The target, a DUF3253 domain-containing protein from Azohydromonas, had the sequence: MTPDPPPADDVACAIERALLDLLAARDASASVCPSEVARQLWPAAWREHLSDVRAVARVLAVQGRVTVTQRGRVLDPQAPWRGALRLALGGRDNRVA

The starting binder, a nanobody of 120 residues, had the sequence: EVQLVESGGGLVQAGGSLRLSCAASGFTVSSYRMTWYRQAPGKEREWVAAINPDGSTHYADSVKGRFTISRDNSKNTVYLQMNSLKPEDTAVYYCNVALVVSLARLYSYWGQGTQVTVSS

In silico complex, binder last:
Amino acid sequence: MTPDPPPADDVACAIERALLDLLAARDASASVCPSEVARQLWPAAWREHLSDVRAVARVLAVQGRVTVTQRGRVLDPQAPWRGALRLALGGRDNRVA
Amino acid sequence: EVQLVESGGGLVQAGGSLRLSCAASGFTVSSYRMTWYRQAPGKEREWVAAINPDGSTHYADSVKGRFTISRDNSKNTVYLQMNSLKPEDTAVYYCNVALVVSLARLYSYWGQGTQVTVSS
């Protein structure tokens, strides 16, 4: 877990809503990057909120609600993330019963 | 209060199988992402397999097709079935849980580990 301070609860809630709404408005295979979420909420200050979006995305990924990928590989939500990421809707994918 | 206790490690010949168990207390395993990691001497800890609350599973490329993560909610236990073991699988295996405490914050807890040694 990165030691950056977490966003305030109201900011985190806005991010969760914006991210899930963006993903729900697209095809099931669609993805967004963290900057798309930040730009929607803070068009003039989006760079300052990228760490907030990543913190919320990490929680959603741990809960299985979002999948985080980089260059087609699924990333561990508990590892440090470096570089550009894609966020997609998560779902039940139980290949072994 | 959160406790993870791994067991089932041991010495096995290449091509053999082992089943690791992670008995959890202080939380319900089906409510949180449960992950197996491993660490060989002199190497960094490596992600191996994970099971999410919705039951979806993910595996490191090095273990796909050989290892299976599962859970038994009635026993509050997570398993790692390891088949076709190779000497490269030799490591201490750790169970991990990520406890979500807010929309943007989580805590990570680790067990003590169980040694797996695969002889050639």
């Amino acid at each position: 877990m990165t030691p950056d301070p977490p966003p305030a609860d109201d900011v985190a809630c806005a991010i969760e809503r914006a991210l899930l709404d963006l993903l729900a408005a697209r095809d099931a295979s669609a993805s967004v990057c963290p900057s798309e979420v930040a730009r929607q909420l803070w068009p003039a200050a989006w760079r300052e909120h990228l760490s907030d979006v990543r913190a919320v995305a990490r929680v959603l990924a741990v809960q299985g609600r979002v999948t985080v990928t980089q260059r087609g590989r699924v990333l561990d939500p508990q590892a440090p993330w470096r570089g550009a990421l894609r966020l997609a809707l998560g779902g039940r994918d139980n290949r072994v019963a | 209060e959160v406790q993870l206790v791994e067991s089932g490690g041991g010495l096995v010949q290449a091509g053999g199988s082992l089943r690791l168990s992670c008995a959890a207390s202080g939380f319900t395993v089906s409510s949180y992402r449960m992950t197996w990691y491993r660490q060989a001497p002199g190497k960094e800890r490596e992600w191996v397999a994970a099971i999410n609350p919705d039951g979806s599973t993910h595996y490191a490329d090095s273990v796909k097709g050989r290892f299976t993560i599962s859970r038994d909610n009635s026993k509050n236990t997570v398993y790692l079935q390891m088949n076709s073991l190779k000497p490269e699988d030799t490591a201490v295996y750790y169970c991990n849980v990520a406890l979500v405490v807010s929309l943007a914050r989580l805590y990570s807890y680790w067990g003590q580990g169980t040694q797996v040694t695969v002889s050639s």

Residues are numbered sequentially along each chain, not by an antibody scheme. All structures and changes in binding were predicted computationally, and none was measured in the laboratory.

The site combined helices with neighbouring loops. The binder's third complementarity-determining region (CDR3) covered a largely nonpolar helical surface, including target Ala12, Cys13, Val59 and Val62, and formed hydrogen bonds with target Gln78. CDR1 met target Val62 and Pro77, CDR2 lay against target Gln63, Gly64 and Arg92, and the framework engaged target Arg73 and Asp76.

## Trial 1: Arg105Ser and Leu106Ile

By the model's reckoning, the variant with Arg105Ser and Leu106Ile bound about as well as the starting design. In CDR3, isoleucine preserved leucine's contacts with target Arg58, Val59 and Val62, while position 105 only grazed the target with either side chain. Neither replacement was kept.

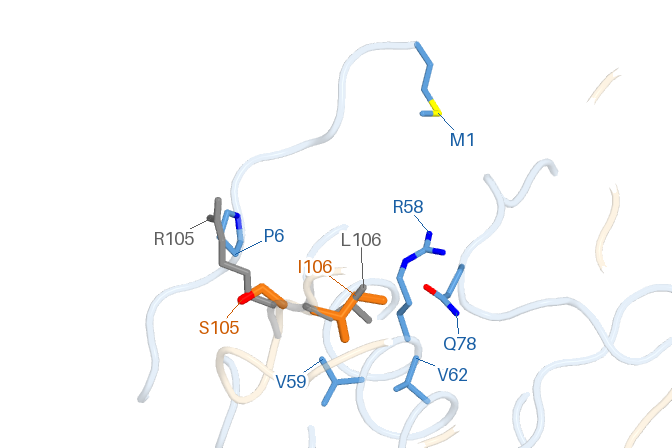
Leu106Ile and Arg105Ser near target Pro6, Arg58, Val59 and Val62, with old side chains gray, new ones orange and target residues blue. The close-ups each come from a single predicted structure, whose polar contacts are dashed; the text follows the consensus of the predictions, so the two can differ.

## Trial 2: Ser56Gly and Ala104Val

Introducing Ser56Gly and Ala104Val gave looser predicted binding. Glycine removed a CDR2 contact with target Arg92, and the CDR3 valine kept target Pro7 but exchanged Ala55 for Pro6 and Val56. Either the lost contact or the added bulk could have been responsible, and the starting design stood.

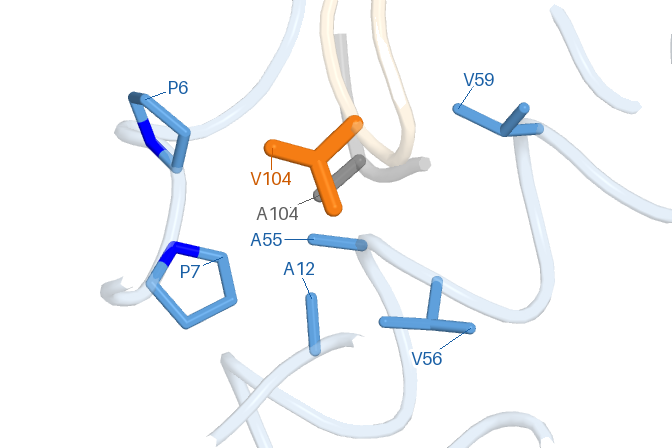
Ala104Val beside target Pro6, Pro7, Ala55 and Val56.

## Trial 3: Gly55Arg, Ala98Gly and Leu106Tyr

In silico, Gly55Arg, Ala98Gly and Leu106Tyr together left affinity about the same. The CDR2 arginine found no lasting partner. In CDR3, glycine gave up most of alanine's contact with target Val62 and Gln78, while tyrosine reached Gln78 but left Val59. Gains and losses may have cancelled, and the set was not adopted.

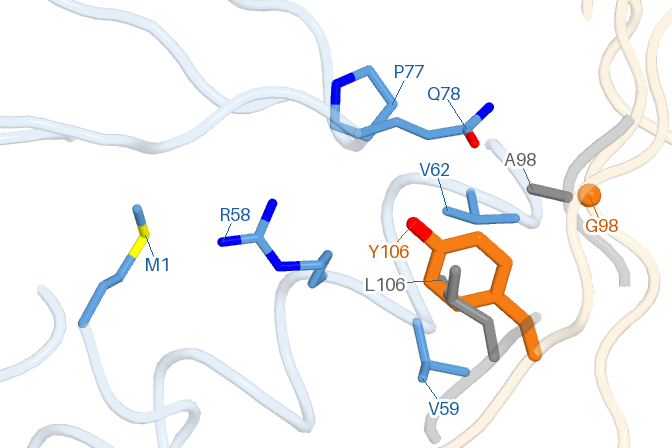
Leu106Tyr and Ala98Gly with target Arg58, Val59, Val62 and Gln78.

## Trial 4: Ser102Tyr

The Ser102Tyr variant showed poorer predicted binding. This CDR3 serine had brushed target Val59, and tyrosine merely skimmed target Asp9. The binder shifted, pulling its Ala98 off target Val62 and Gln78 and its Ala104 off target Ala55. The ring seemed to disturb existing packing for little return, and it was discarded.

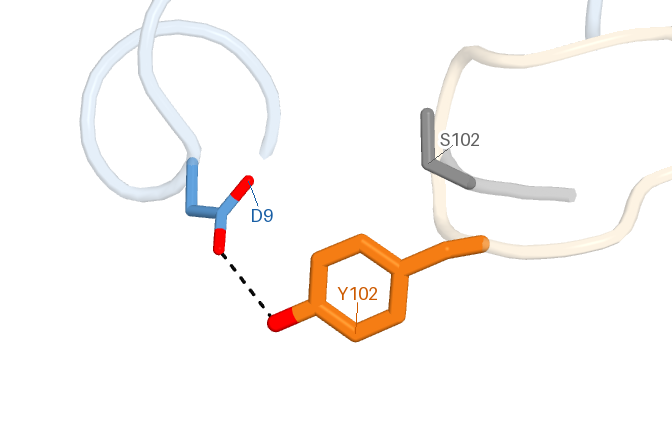
Ser102Tyr near target Asp9.

## Trial 5: Thr57Val and Leu103Asp

The model judged the variant with Thr57Val and Leu103Asp a far weaker binder than the starting design. Thr57 in CDR2 had scarcely met target Asp93, whereas Leu103 in CDR3 had rested on target Ala12 and Cys13. The variant could not be placed reliably, so its contacts were unknown. A carboxylate plausibly suited neither that nonpolar patch nor the nearby target Asp9 and Glu16, although its effect was not isolated. Both replacements were dropped.

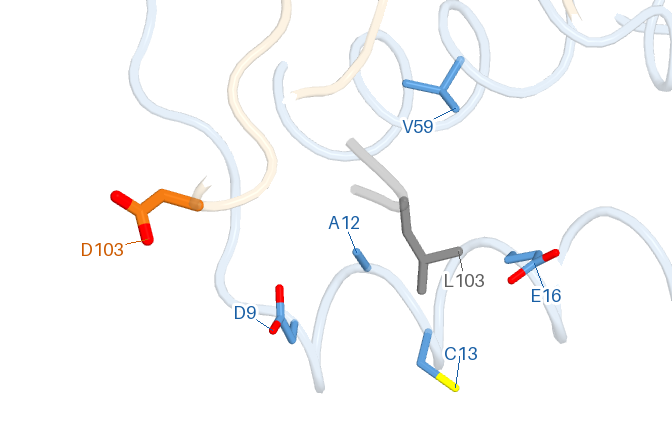
Leu103Asp, with the variant laid onto the earlier design's pose, near target Asp9, Ala12, Cys13 and Glu16.

## Trial 6: Ala98Ser, Leu103Phe and Tyr107Phe

With Ala98Ser, Leu103Phe and Tyr107Phe introduced into CDR3, modelled binding loosened. Serine traded alanine's packing against target Val62 and Gln78 for a hydrogen bond to Gln78. Binder Phe103 retained target Ala12 and Cys13 and reached Glu16, while position 107 stayed clear of the target. The contacts did not single out a cause, and the starting design remained.

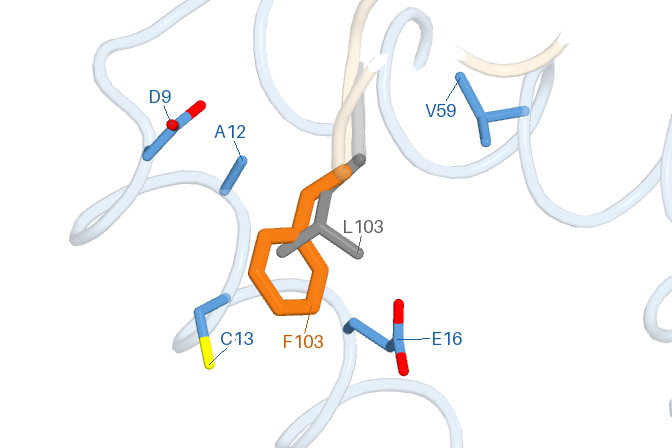
Leu103Phe against target Ala12, Cys13 and Glu16.

## Trial 7: His58Leu, Leu103Tyr and Tyr107Asn

His58Leu, Leu103Tyr and Tyr107Asn were together computed to raise affinity. In CDR2, histidine had only grazed target Val74, whereas leucine lay against Val74 and Gly91. Binder Tyr103 added target Glu16 to the Ala12 and Cys13 contacts, and Asn107 had no steady partner. Elsewhere, binder Arg33 gained a hydrogen bond to the backbone of target Ala61, and binder Trp47 met Val74.

Improved nonpolar packing around Val74 was a plausible explanation, but no single replacement could be credited. All three were carried forward in the best design so far.

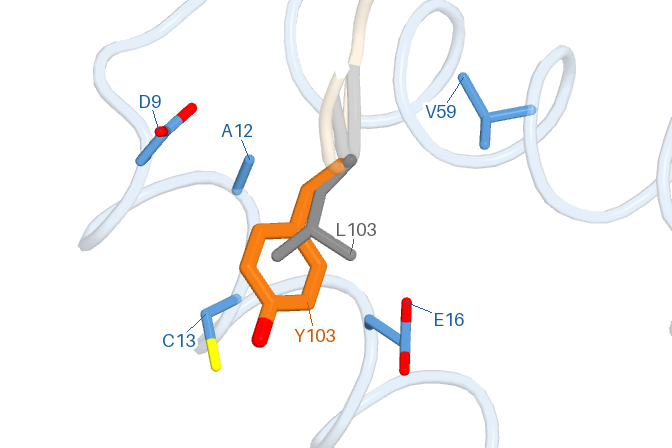
Leu103Tyr against target Ala12, Cys13 and Glu16.

## Trial 8: Arg33Lys

The Arg33Lys variant showed much poorer predicted binding than the best design so far. At this CDR1 position, lysine preserved the positive charge, the hydrogen bond to target Ala61 and the contact with Val62, but lost Pro77. So modest a change did not fully explain so large a decline. Arginine was retained.

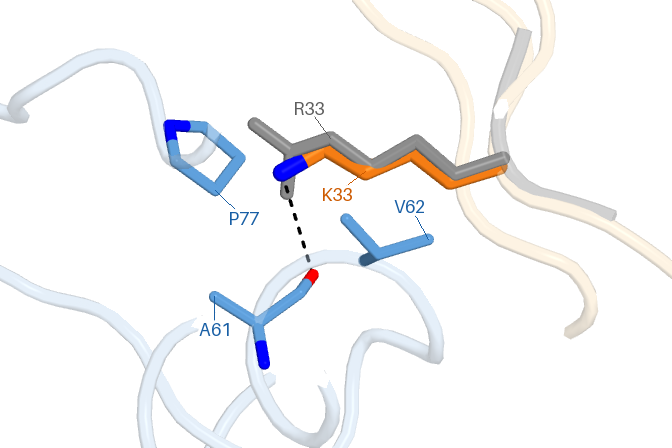
Arg33Lys with target Ala61, Val62 and Pro77.

## Trial 9: Asp54Trp

By the model's estimate, the Asp54Trp variant was a weaker binder than the best design so far. In that design, the CDR2 aspartate had no persistent target contact. Tryptophan lay against target Gly64, Gly91 and Arg92 and hydrogen-bonded to the Gly91 backbone. These added contacts left the decline unexplained, and aspartate stayed.

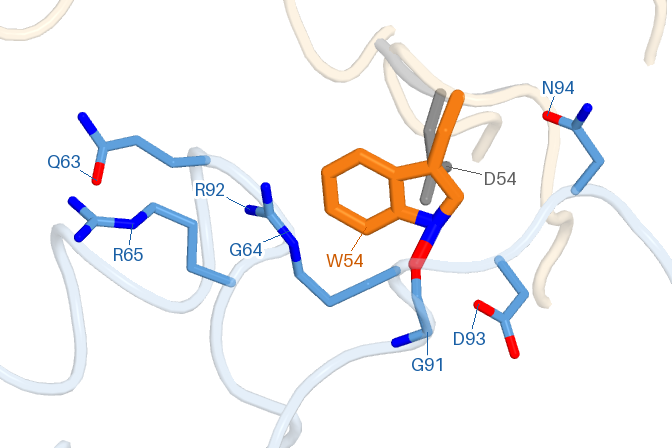
Asp54Trp beside target Gly64, Gly91 and Arg92.

## Trial 10: Pro53Arg, Ser56Gly and Leu58Asn

Introducing Pro53Arg, Ser56Gly and Leu58Asn into CDR2 loosened predicted binding. Arginine lost proline's faint contact with target Gln63, glycine lost target Arg92, and asparagine left target Val74 and Gly91 to brush Asp93 and Arg95. Binder Arg33 also lost its hydrogen bond to Ala61, and Trp47 its packing against Val74. A more polar, more flexible loop may have fitted less well, and the set was rejected.

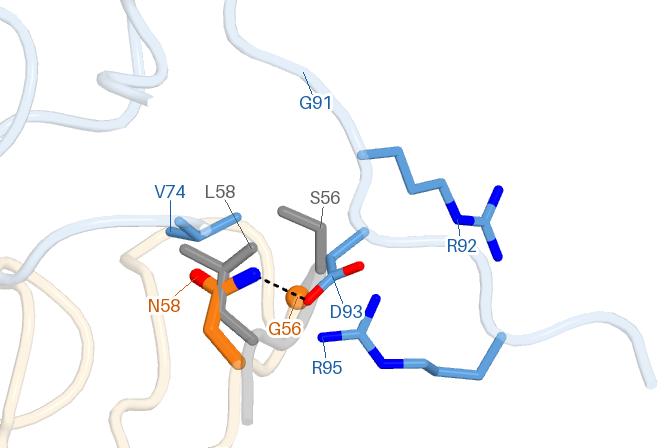
Leu58Asn and Ser56Gly near target Val74, Gly91, Arg92 and Asp93.

## Trial 11: Tyr103Lys

In silico, Tyr103Lys raised affinity for the target. Lysine maintained tyrosine's packing against target Ala12, Cys13 and Glu16 and added a salt bridge to Glu16. Its methylene chain presumably suited the nonpolar patch while its charged tip complemented the acid. The gain came despite binder Asp61 approaching the like-charged target Asp93, and this variant became the best design so far.

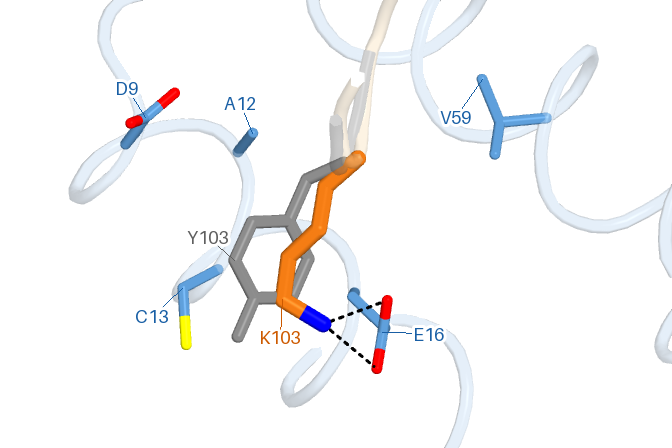
Tyr103Lys against target Ala12, Cys13 and Glu16.

## Trial 12: Asp54Trp

The Asp54Trp variant, now built on the Lys103 design, showed much poorer predicted binding. Where aspartate had no stable partner, tryptophan settled on target Gln63 and Gly64. Binder Asn52 lost its contact with Gly64 and its hydrogen bond to the target Gly91 backbone, and binder Leu58 also left Gly91. The indole may have displaced its neighbours, and it was again discarded.

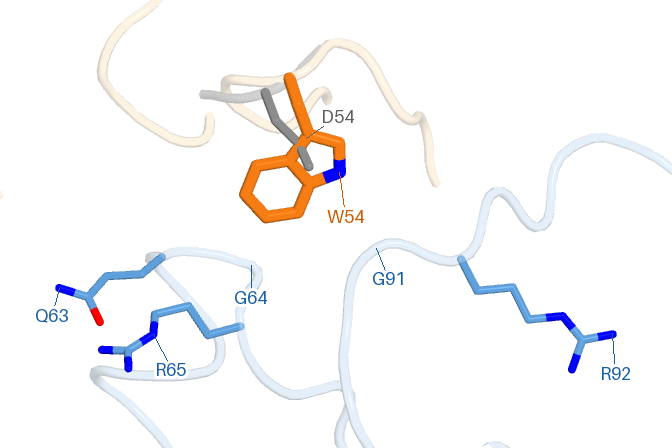
Asp54Trp beside target Gln63, Gly64 and Gly91.

## Trial 13: Asp54Ser and Leu58Ile

The model rated the variant with Asp54Ser and Leu58Ile a weaker binder than the best design so far. Position 54 remained unengaged. Leu58 had by now lain along target Gly91, Arg92 and Asp93, whereas isoleucine met Val74 instead. Binder Tyr37 and Asn52 lost hydrogen bonds to target Gln78 and Gly91, respectively. Side-chain shape at position 58 may have mattered, though serine could have contributed, and neither was kept.

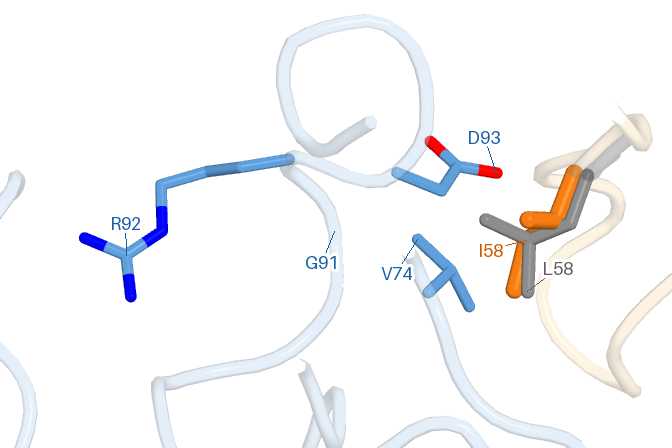
Leu58Ile with target Val74, Gly91, Arg92 and Asp93.

## Trial 14: Arg33Pro, Arg105Ala and Ser108Asn

When Arg33Pro, Arg105Ala and Ser108Asn were introduced, computed binding loosened. The binder adopted a different orientation: position 33 moved from target Ala61, Val62 and Pro77 to Arg73 and Val74, position 105 from target Pro6 to Ser29, and position 108 from target Gln78 to Thr67, Leu89 and Gly90. Altering several anchors at once probably undermined the earlier arrangement, and the set was dropped.

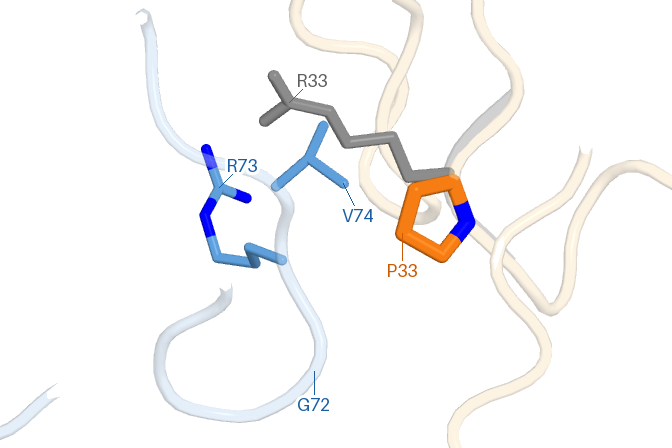
Arg33Pro, with the old binder laid onto the new pose, near target Gly72, Arg73 and Val74.

## Trial 15: Ser108Asn

Ser108Asn alone was computed to lower affinity sharply. Both CDR3 residues hydrogen-bonded to target Gln78, but with asparagine, binder Arg33 and Tyr37 lost their hydrogen bonds to target Ala61 and Gln78, and Trp47 its packing against target Val74. The longer side chain may have kept its own bond at the expense of others. Serine was retained.

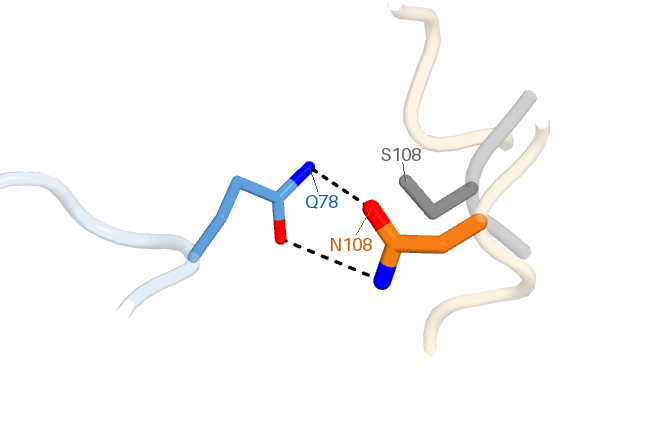
Ser108Asn beside target Gln78.

## Trial 16: Val100Leu

The Val100Leu variant showed poorer modelled binding. Leucine touched the same target residues as the CDR3 valine, Val59 and Gln63, but binder Arg33 left target Pro77 and binder Tyr37 lost its hydrogen bond to target Gln78. The extra bulk may have nudged the surfaces apart, and valine stayed.

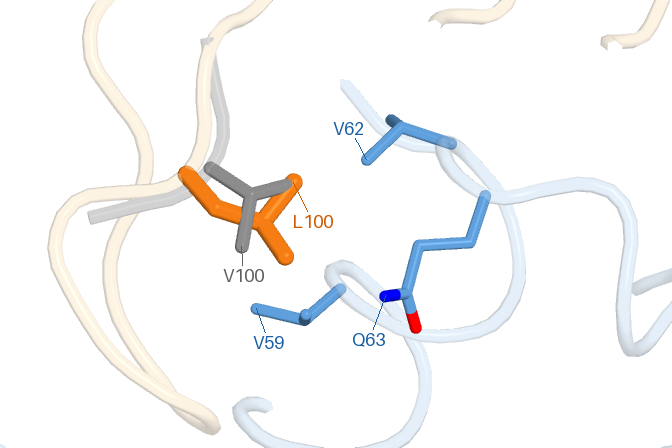
Val100Leu against target Val59, Val62 and Gln63.

## Trial 17: Arg33Lys and Leu106Phe

By the model's reckoning, the variant with Arg33Lys and Leu106Phe was a stronger binder than the best design so far. Phenylalanine kept leucine's contacts with target Arg58, Val59 and Val62 and extended to Gln78, which tyrosine in trial 3 had reached while losing Val59. Lysine held target Ala61 and Val62 and exchanged Pro77 for Gln63. Some contacts lapsed, including binder Asn52 with target Gly64.

Because Arg33Lys alone had fared badly, the ring may have compensated for lysine or favored a fit that suited it. However, Leu106Phe was never tested alone, and position 103 had changed since trial 8. Both replacements were kept.

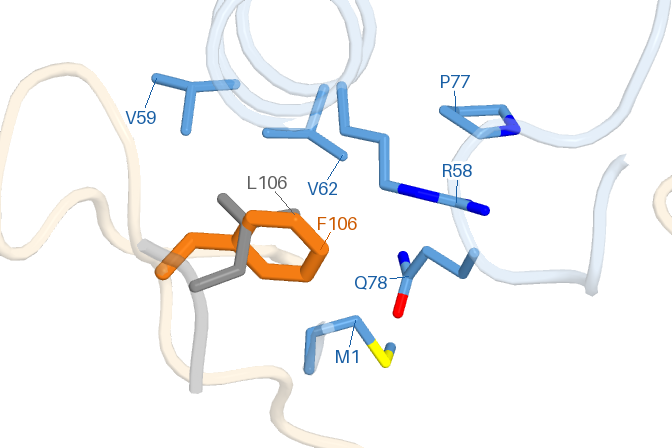
Leu106Phe against target Arg58, Val59, Val62 and Gln78.

## The resulting design

The best design overall, from trial 17, had the sequence: EVQLVESGGGLVQAGGSLRLSCAASGFTVSSYKMTWYRQAPGKEREWVAAINPDGSTLYADSVKGRFTISRDNSKNTVYLQMNSLKPEDTAVYYCNVALVVSKARFNSYWGQGTQVTVSS

It differed from the starting nanobody by Arg33Lys, His58Leu, Leu103Lys, Leu106Phe and Tyr107Asn. It was predicted to bind far better, and its interface was modelled with confidence.

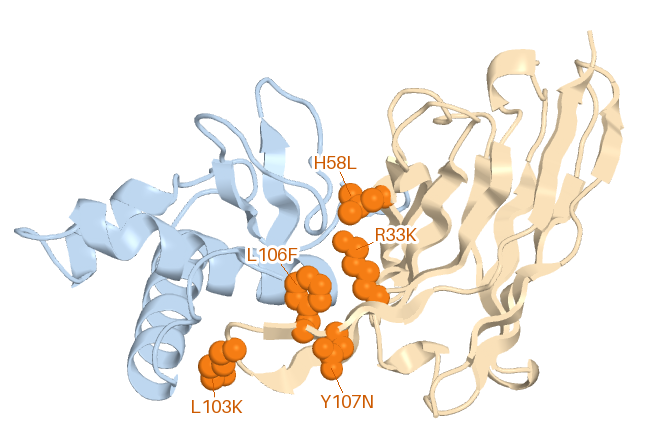
The whole final complex, with the target pale blue, the binder pale orange and side chains that differ from the start as orange spheres.

The predictions favored nonpolar cover for the target helix around Val59 and Val62, supplied by compact binder residues Ala98 and Val100 and the aromatic Phe106. At binder position 103 they favored a long, positively charged side chain that could cross target Ala12 and Cys13 and pair with Glu16, the only gain traced to a single replacement. Leucine was the preferred residue at binder position 58, beside target Gly91 and Arg92, although it was only compared within combined changes.

The favored polar anchors were binder Asn96 and the small Ser108 at target Gln78, and framework Tyr37, Trp47 and Asp61 along the target loop from Arg73 to Asp76. Binder position 33 was best filled by a long basic side chain reaching the target Ala61 backbone, with lysine succeeding only alongside Phe106 and Lys103.

The predictions disfavored the larger side chains tried at binder positions 54, 100, 102 and 108. Less certainly, since other replacements accompanied them, they also disfavored aspartate at 103, glycine at 56 and proline at 33. In general, a new or preserved contact counted for little when the surrounding fit was disturbed.